Designing a minibinder for a DUF403 protein

The target is a DUF403 domain-containing protein from Metallosphaera, or possibly one domain of it.

Target sequence: MLTKSLAYRIYWTGRYLERIENICRISIIAVNNGSSLDSIAKGYGLKGEKELFEYVRMSLELLRENIRSFANEKLMIEVNEMESRINSPKDNLVSYFSDIISSAMRLGNSLEGYFNERIYNLRMRSQQENQPEPK

Starting binder sequence: DEEDWDDWDDDDEDDEIDAAVFLFGLIMFHRKVQKQLFEAAIKGDKKKLAKLLKALEKLFDFSKAFAKENAKEDKIVIKEIKKQIKIYKKALK

In silico complex, binder last:
């Protein structure tokens, strides 16, 4: 059942997911251009690269806070995979951010499926109740 | 369950579900545009990048108008979209 509270939590799960993906993508562009991650961090009002990594980590915790209230096992496995990538070694920054993006896209696909299934079930239930009798 | 929904729910709950569906769709659309912007920027496809930037600018204008009538949280998203536009405009040069 899609309630106001559930809809709010799904929405903000998606917003934090989008934030992580965007930060990772623009960071890859900066690395490829020889630009510093400090400049990306400053765009978010952060001191530098270290705080940018913390911002990504904190964004995952905000995502987890929202998704926990509705997640099934698959969604939680995918959140944990994102956490594993975010906490992995940063020996190659392009690979680091790319792996986070890949895990985020898997979660995003699963989240979209979860939301569409909930909307579909709501509409099917409403349709059945509003029809007189089936022929 | 359905009886509780009918007893407790009025037009406001249906409106909020419709709004959630719309906003989730906007998030998914924005994620798709961001992915395509990134891919175009990596490939150096300036023609596609310019087209996608126009789409992002239209999304920004829509989101800004929407945020004026809705929650402060949407204004944070507007600032993030504005930053994305600035970054990808640099990539066009």
């Amino acid at each position: 059942m899609l309630t106001k509270s559930l809809a709010y939590r799904i929405y903000w799960t998606g917003r934090y997911l989008e934030r992580i993906e965007n930060i990772c993508r623009i960071s890859i562009i900066a690395v490829n251009n020889g630009s510093s991650l400090d400049s990306i961090a400053k765009g978010y009002g952060l001191k530098g690269e270290k705080e940018l990594f913390e911002y990504v980590r904190m964004s995952l915790e905000l995502l987890r806070e929202n998704i926990r209230s509705f997640a099934n096992e698959k969604l939680m496995i995918e959140v944990n995979e994102m956490e594993s990538r975010i906490n992995s070694p940063k020996d190659n920054l392009v690979s680091y951010f790319s792996d986070i993006i890949s895990s985020a896209m898997r979660l995003g696909n699963s989240l979209e499926g979860y939301f569409n299934e909930r909307i579909y079930n709501l509409r099917m239930r409403s349709q059945q109740e509003n029809q007189p009798e089936p022929k | 369950d359905e009886e509780d929904w009918d007893d407790w729910d009025d037009d406001d709950e249906d409106d909020e579900i419709d709004a959630a569906v719309f906003l989730f769709g906007l998030i998914m659309f924005h994620r798709k545009v961001q992915k395509q912007l990134f891919e175009a920027a990596i490939k150096g496809d300036k023609k596609k990048l310019a087209k996608l930037l126009k789409a992002l600018e239209k999304l920004f204008d829509f989101s800004k108008a929407f945020a004026k009538e809705n929650a402060k949280e949407d204004k944070i998203v507007i600032k993030e979209i504005k930053k994305q536009i600035k970054i990808y405009k640099k990539a066009l040069k």

Every structure and binding outcome here comes from prediction, and nothing has been measured.

1. Q: What do A20G + F24Y + K35F do in the binder's first helix? A: They are expected to hurt, so the start remains the working design. The binder moves, and its Tyr24 hydrogen-bonds to the backbone of target Gly108 while giving up the contacts Phe24 makes with Ile10 and Glu112. Binder Phe35 keeps target Met105 but loses Arg25, and position 20 stays peripheral. The new hydrogen bond apparently fails to offset the combined changes.

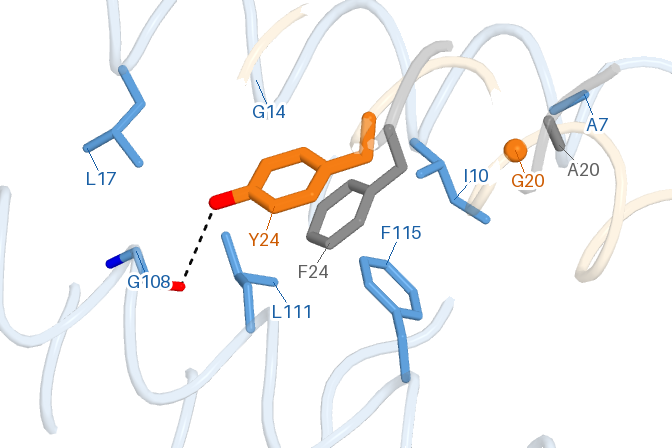
F24Y and A20G near target Ala7, Ile10, Gly108 and Phe115, with old side chains gray, new ones orange and target residues blue. Here and below, any dashes link polar atoms that lie close in one sampled model; some don't hold up in repeat predictions, and the text doesn't count them.

2. Q: How do I27N + R31M fare, further along that helix? A: This pair is expected to hurt. Binder Asn27 hydrogen-bonds to the backbone of target Gly14 but leaves Tyr11 and Arg15, which Ile27 touches. Uncharged Met31 lies against target Leu17 and Glu18 and cannot keep Arg31's salt bridge to Glu21. The binder also resettles, drawing its Phe24 off target Ile10.

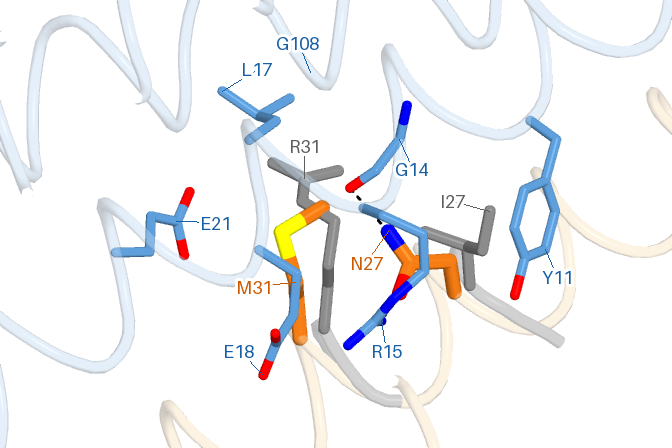
R31M and I27N beside target Tyr11, Gly14, Glu18 and Glu21.

3. Q: What about R31H + E80Y, in the first and third helices? A: Together they are expected to hurt badly. Binder His31 hydrogen-bonds to the backbone of target Glu18, and Tyr80 leans on target Tyr44. However, the salt bridges from binder Arg31 to target Glu21 and from binder Glu80 to target Arg19 both vanish. Losing that charge pairing plausibly explains the drop.

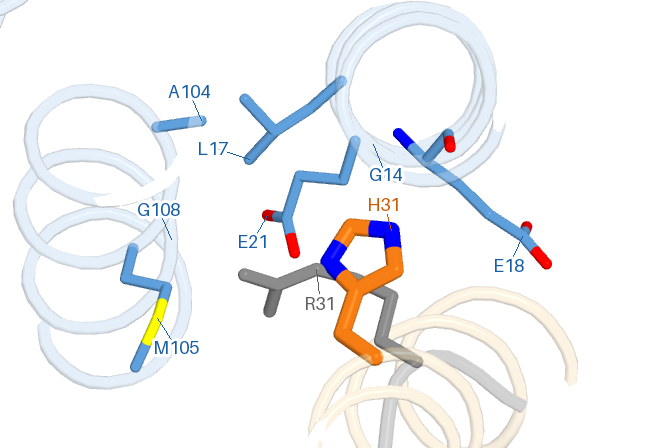
R31H beside target Leu17, Glu18 and Glu21.

4. Q: Does W5R, in the binder's opening loop, change anything? A: It is expected to make little difference and is not kept. Binder Trp5 rests against target Met1, while Arg5 finds no lasting partner. That contact at the chain's tip seems dispensable.

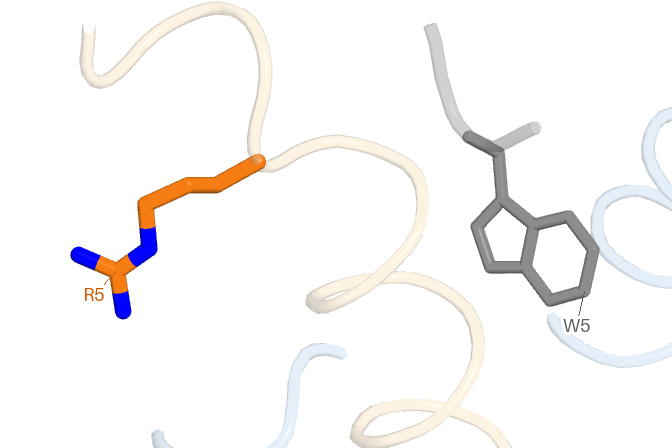
W5R with the old binder overlaid on the new pose and no target residue near enough to draw.

5. Q: What follows from F38K + E73R + E80Q? A: The candidate is expected to hurt severely, and its placement is too uncertain to read new contacts. In the working design, binder Phe38 covers target Arg25, Ile28 and Ile29, Glu73 meets target Trp12, and Glu80 pairs with target Arg19. Putting a charge on a partly greasy patch and neutralizing a salt bridge are both plausible causes.

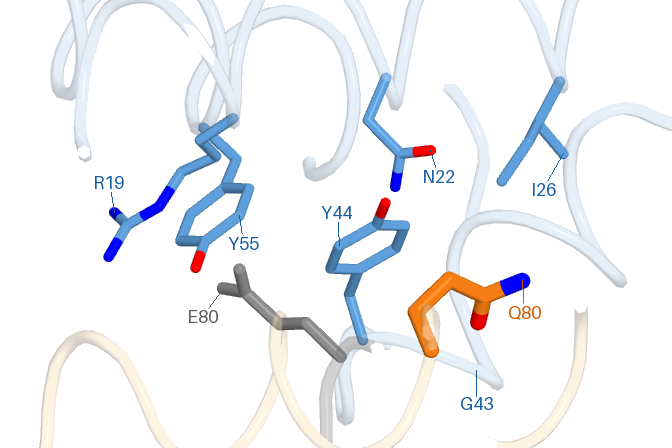
E80Q near target Arg19, Tyr44 and Tyr55.

6. Q: How does the first helix take F24K + Q34Y? A: These replacements are expected to hurt. Binder Phe24 nestles among target Ile10, Leu111, Glu112 and Phe115, whereas Lys24 lies against Asn116 as the binder repositions. Tyr34 meets target Glu18 and Asn22, just as Gln34 does. Vacating the largely hydrophobic pocket looks the likelier problem, despite some new contacts elsewhere.

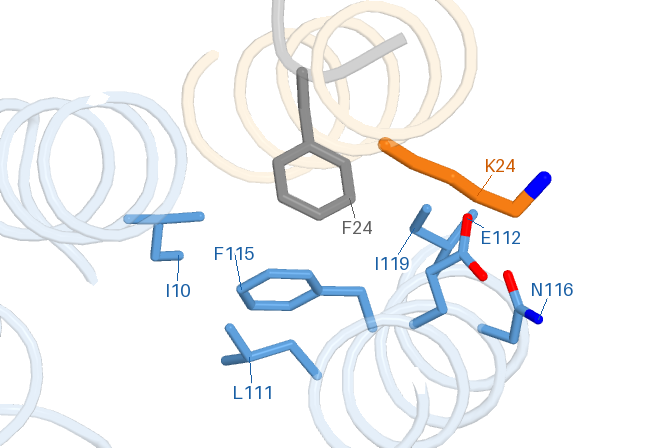
F24K among target Ile10, Leu111, Phe115 and Asn116.

7. Q: And F24W on its own? A: The expected effect is roughly neutral, so Phe24 stays. Binder Trp24 touches the same target residues, Ile10, Leu111, Glu112 and Phe115, although binder Glu16 no longer nestles against target Lys4. The pocket seems to accept a larger aromatic ring without rewarding it.

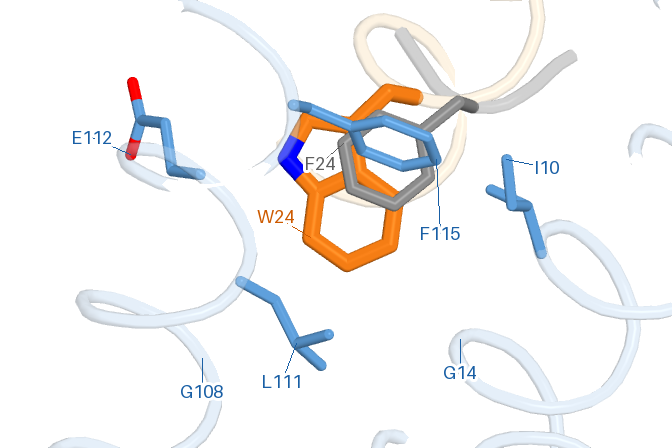
F24W among target Ile10, Leu111, Glu112 and Phe115.

8. Q: What comes of I17V + E73K, in the first and third helices? A: They are expected to help, and both enter the working design. Binder Val17 only grazes target Leu2, as Ile17 does, and Lys73 takes over Glu73's place against target Trp12. Elsewhere, binder Ile27 and Gln34 gain contacts around target Glu18 and Glu21. Lysine can interact favorably with an aromatic ring, but the contacts do not reveal which replacement matters.

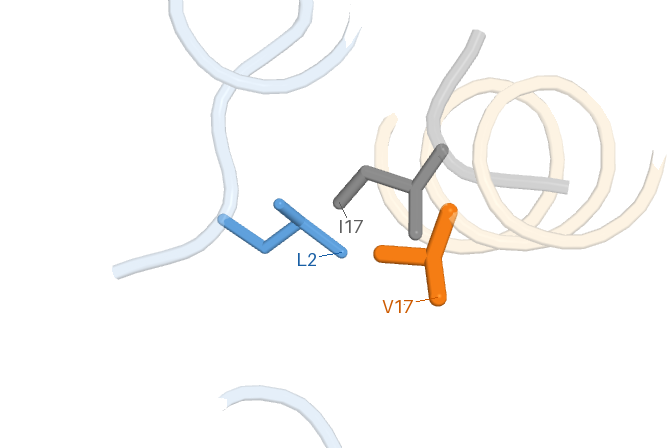
I17V beside target Leu2.

9. Q: What does A41V do, late in the first helix? A: It is expected to help and is carried forward. Binder Ala41 scarcely reaches target Ile29, while valine's branched side chain sits firmly against it. As the only change, it earns the credit, probably by extending the hydrophobic patch that binder Phe38 already uses.

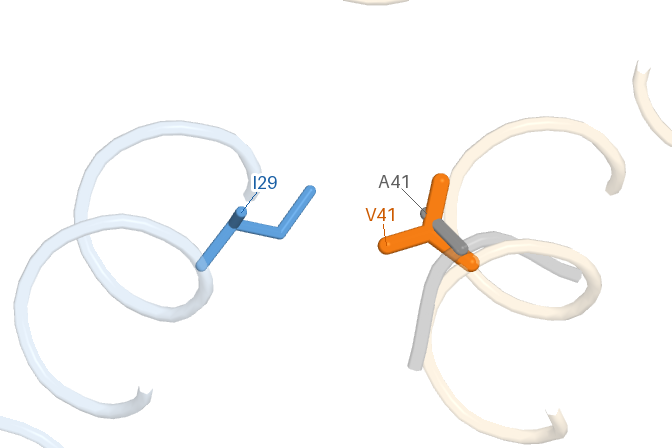
A41V beside target Ile29.

10. Q: Does D11M matter, early in the same helix? A: No real change is expected, and it is left out. Neither Asp11 nor Met11 in the binder holds a contact with the target. Binder Trp8 newly meets target Lys4, to no evident benefit.

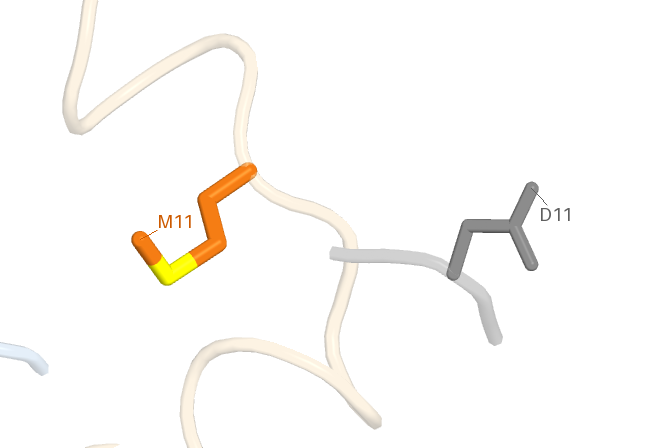
D11M with the old binder overlaid on the new pose and no target residue within drawing range.

11. Q: Where do F24Y + R31I lead? A: This combination is expected to hurt. Binder Tyr24 again hydrogen-bonds to the backbone of target Gly108 and leaves Ile10 as the binder moves. Ile31 keeps target Glu18 but loses Leu17 and the salt bridge to Glu21. Both features echo earlier setbacks, and either could be responsible.

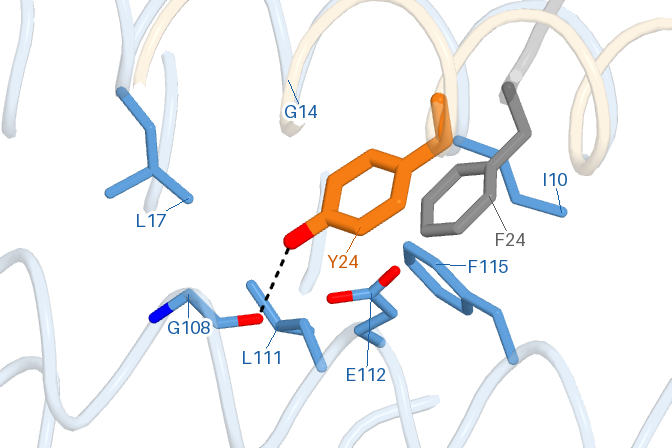
F24Y near target Ile10, Gly14, Gly108 and Phe115.

12. Q: What is the effect of V21H in the first helix? A: It is expected to be about neutral, and Val21 remains. The binder's valine sits against target Phe115 and Ile119, while histidine only brushes Phe115 and Arg123. Snug contact here appears to count for little.

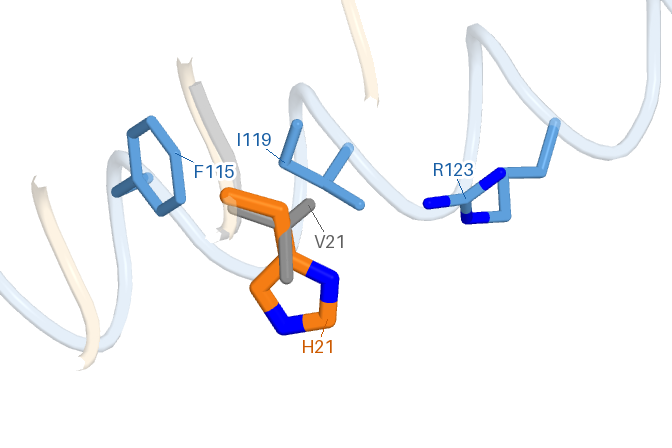
V21H near target Phe115, Ile119 and Arg123.

13. Q: How do K35I + I42V play out in that helix? A: They are expected to hurt a great deal. Binder Lys35 stretches along target Arg25 and Met105, which the shorter, branched Ile35 hardly reaches. Val42 loses Ile42's faint touch on target Asn32. The binder slips, and its Arg31 leaves target Leu17. Position 35 gives up more contact, making it the stronger suspect.

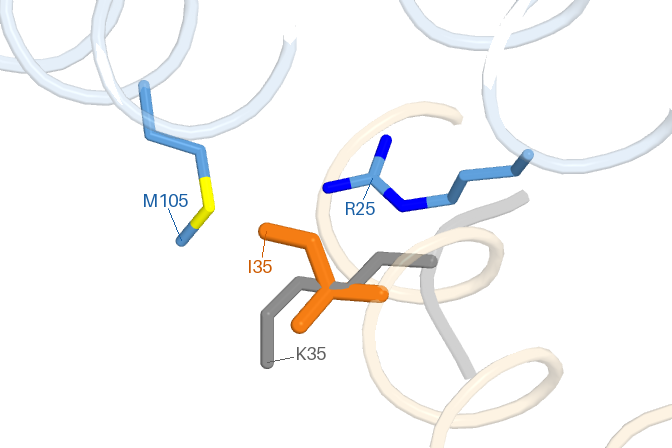
K35I beside target Arg25 and Met105.

14. Q: What happens with H30R, midway along the first helix? A: The expected result is a draw, so His30 stays. The binder's histidine hydrogen-bonds to target Arg15 and Glu18. Arginine forms a salt bridge with Glu18 but brings its positive charge close to Arg15, and the binder adjusts its position. Attraction and repulsion may cancel.

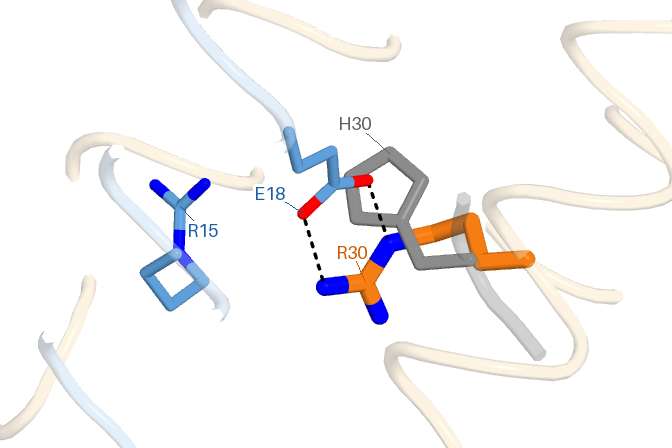
H30R beside target Arg15 and Glu18.

15. Q: What do the charge changes Q34E + E80K bring? A: They are expected to hurt heavily. Binder Glu34 loses Gln34's hydrogen bonds to target Glu18 and Arg25 and puts a negative charge near Glu18 and Glu21. Lys80 gains a salt bridge to target Glu18 but now faces the positive Arg19, formerly Glu80's partner. The binder is displaced, probably reflecting repulsion at one or both sites.

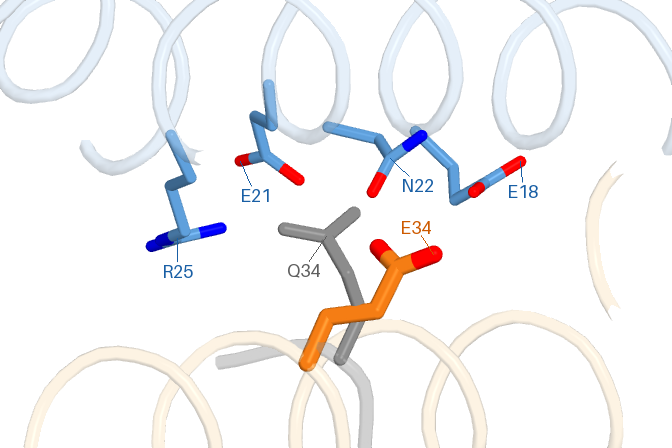
Q34E among target Glu18, Glu21, Asn22 and Arg25.

16. Q: How do I27A + Q34G + K83F turn out, across the first and third helices? A: The trio is expected to help and joins the working design. Binder Lys83 by now only skims target Gly43, whereas Phe83 settles among Ile26, Ile40, Gly43 and Tyr44. Ala27 retains only target Tyr11, and Gly34 gives up Gln34's hydrogen bonds. Binder Glu13 and Val17 also gain contacts near the start of the target chain. The ring's fit in a hydrophobic hollow is the most appealing explanation, though no replacement is tested alone.

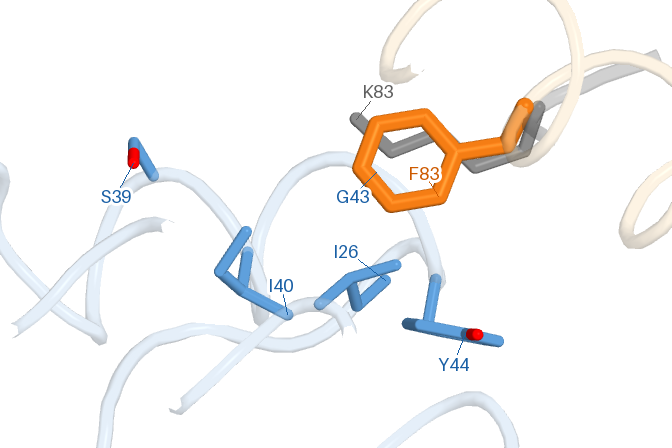
K83F among target Ile26, Ile40, Gly43 and Tyr44.

17. Q: What does W5F do in the opening loop? A: Little change is expected, and Trp5 is retained. In this background neither ring at binder position 5 stays in touch with the target, consistent with the position's earlier indifference to arginine.

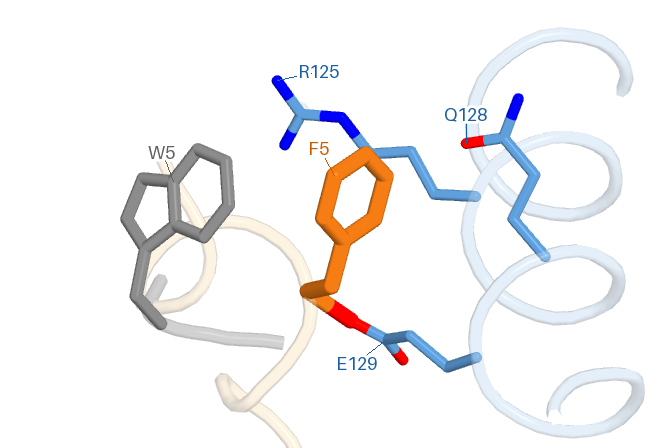
W5F with the old binder overlaid on the new pose, near target Arg125, Gln128 and Glu129.

18. Q: What about D11M + I42L, toward opposite ends of the first helix? A: They are expected to leave things much as they are, and neither is adopted. Binder Met11 again has no stable partner, and Leu42 grazes target Asn32 just as Ile42 does. Both positions seem marginal to the interface.

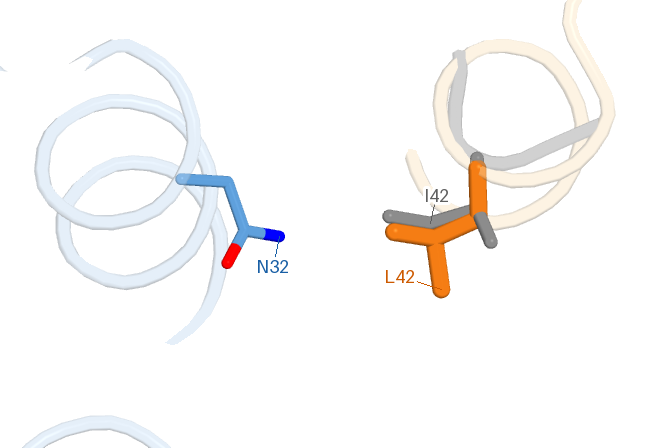
I42L beside target Asn32.

19. Q: What does A20G do by itself? A: The expected effect is negligible, so Ala20 stays. The binder's alanine rests on target Ala7, while glycine makes only glancing contact with Ala7 and Tyr8. This hints that candidate 1's setback comes from its other replacements, although the background has since changed.

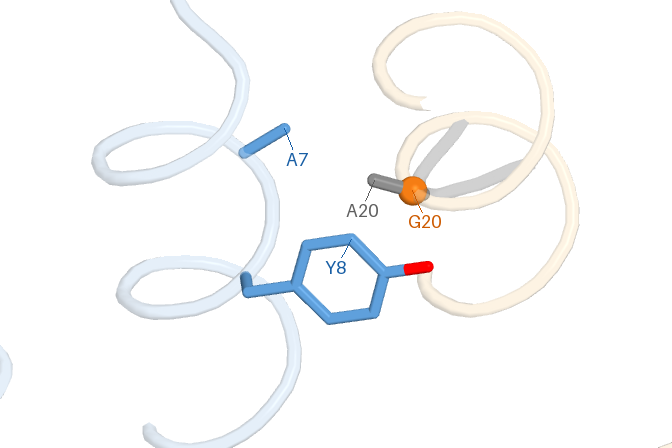
A20G near target Ala7 and Tyr8.

The best design overall is candidate 16, which carries I17V + I27A + Q34G + A41V + E73K + K83F. It is predicted to bind far better than the start, with a confidently modelled interface.

Final binder sequence: DEEDWDDWDDDDEDDEVDAAVFLFGLAMFHRKVGKQLFEAVIKGDKKKLAKLLKALEKLFDFSKAFAKENAKKDKIVIKEIKFQIKIYKKALK

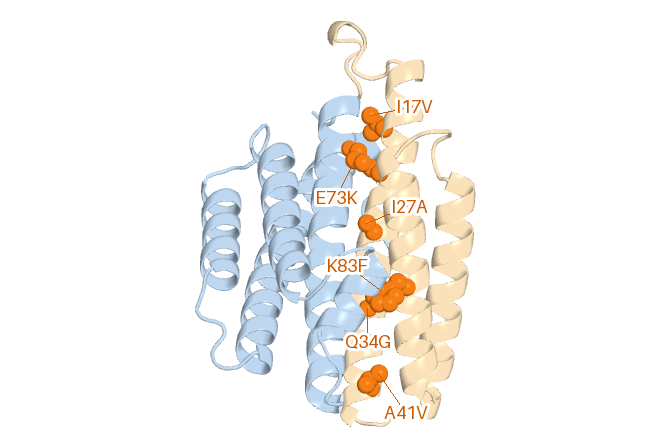
The final complex, with the target pale blue, the binder pale orange and side chains that differ from the start as orange spheres.

So what does this target want? The predictions favor hydrophobic anchors on the binder's first and third helices. Binder position 24 suits phenylalanine or tryptophan against target Ile10, Leu111 and Phe115. Binder Phe38 and Val41 cover the patch around target Ile29, with Val41 the only gain traced to a single replacement. Binder Phe83 fills the hollow formed by target Ile26, Ile40 and Tyr44, with Ile87 and Tyr88 alongside.

Between these anchors, the predictions favor long side chains and matched charges: binder Arg31 paired with target Glu21, Glu80 with target Arg19, and Lys35 lying along target Arg25 and Met105. Every candidate that replaces one of these is expected to hurt, though always with other changes present. Binder position 30 accepts histidine or arginine beside target Glu18, and lysine suits position 73 against target Trp12. Small residues are tolerated at binder positions 27 and 34, at least alongside Phe83.

On the same combined evidence, the predictions argue against tyrosine or lysine at binder position 24, lysine at 38, an acid at 34 facing the target's glutamates, and lysine at 80 facing its Arg19. The replacements tried at binder positions 5, 11, 20 and 21 appear to offer nothing on their own.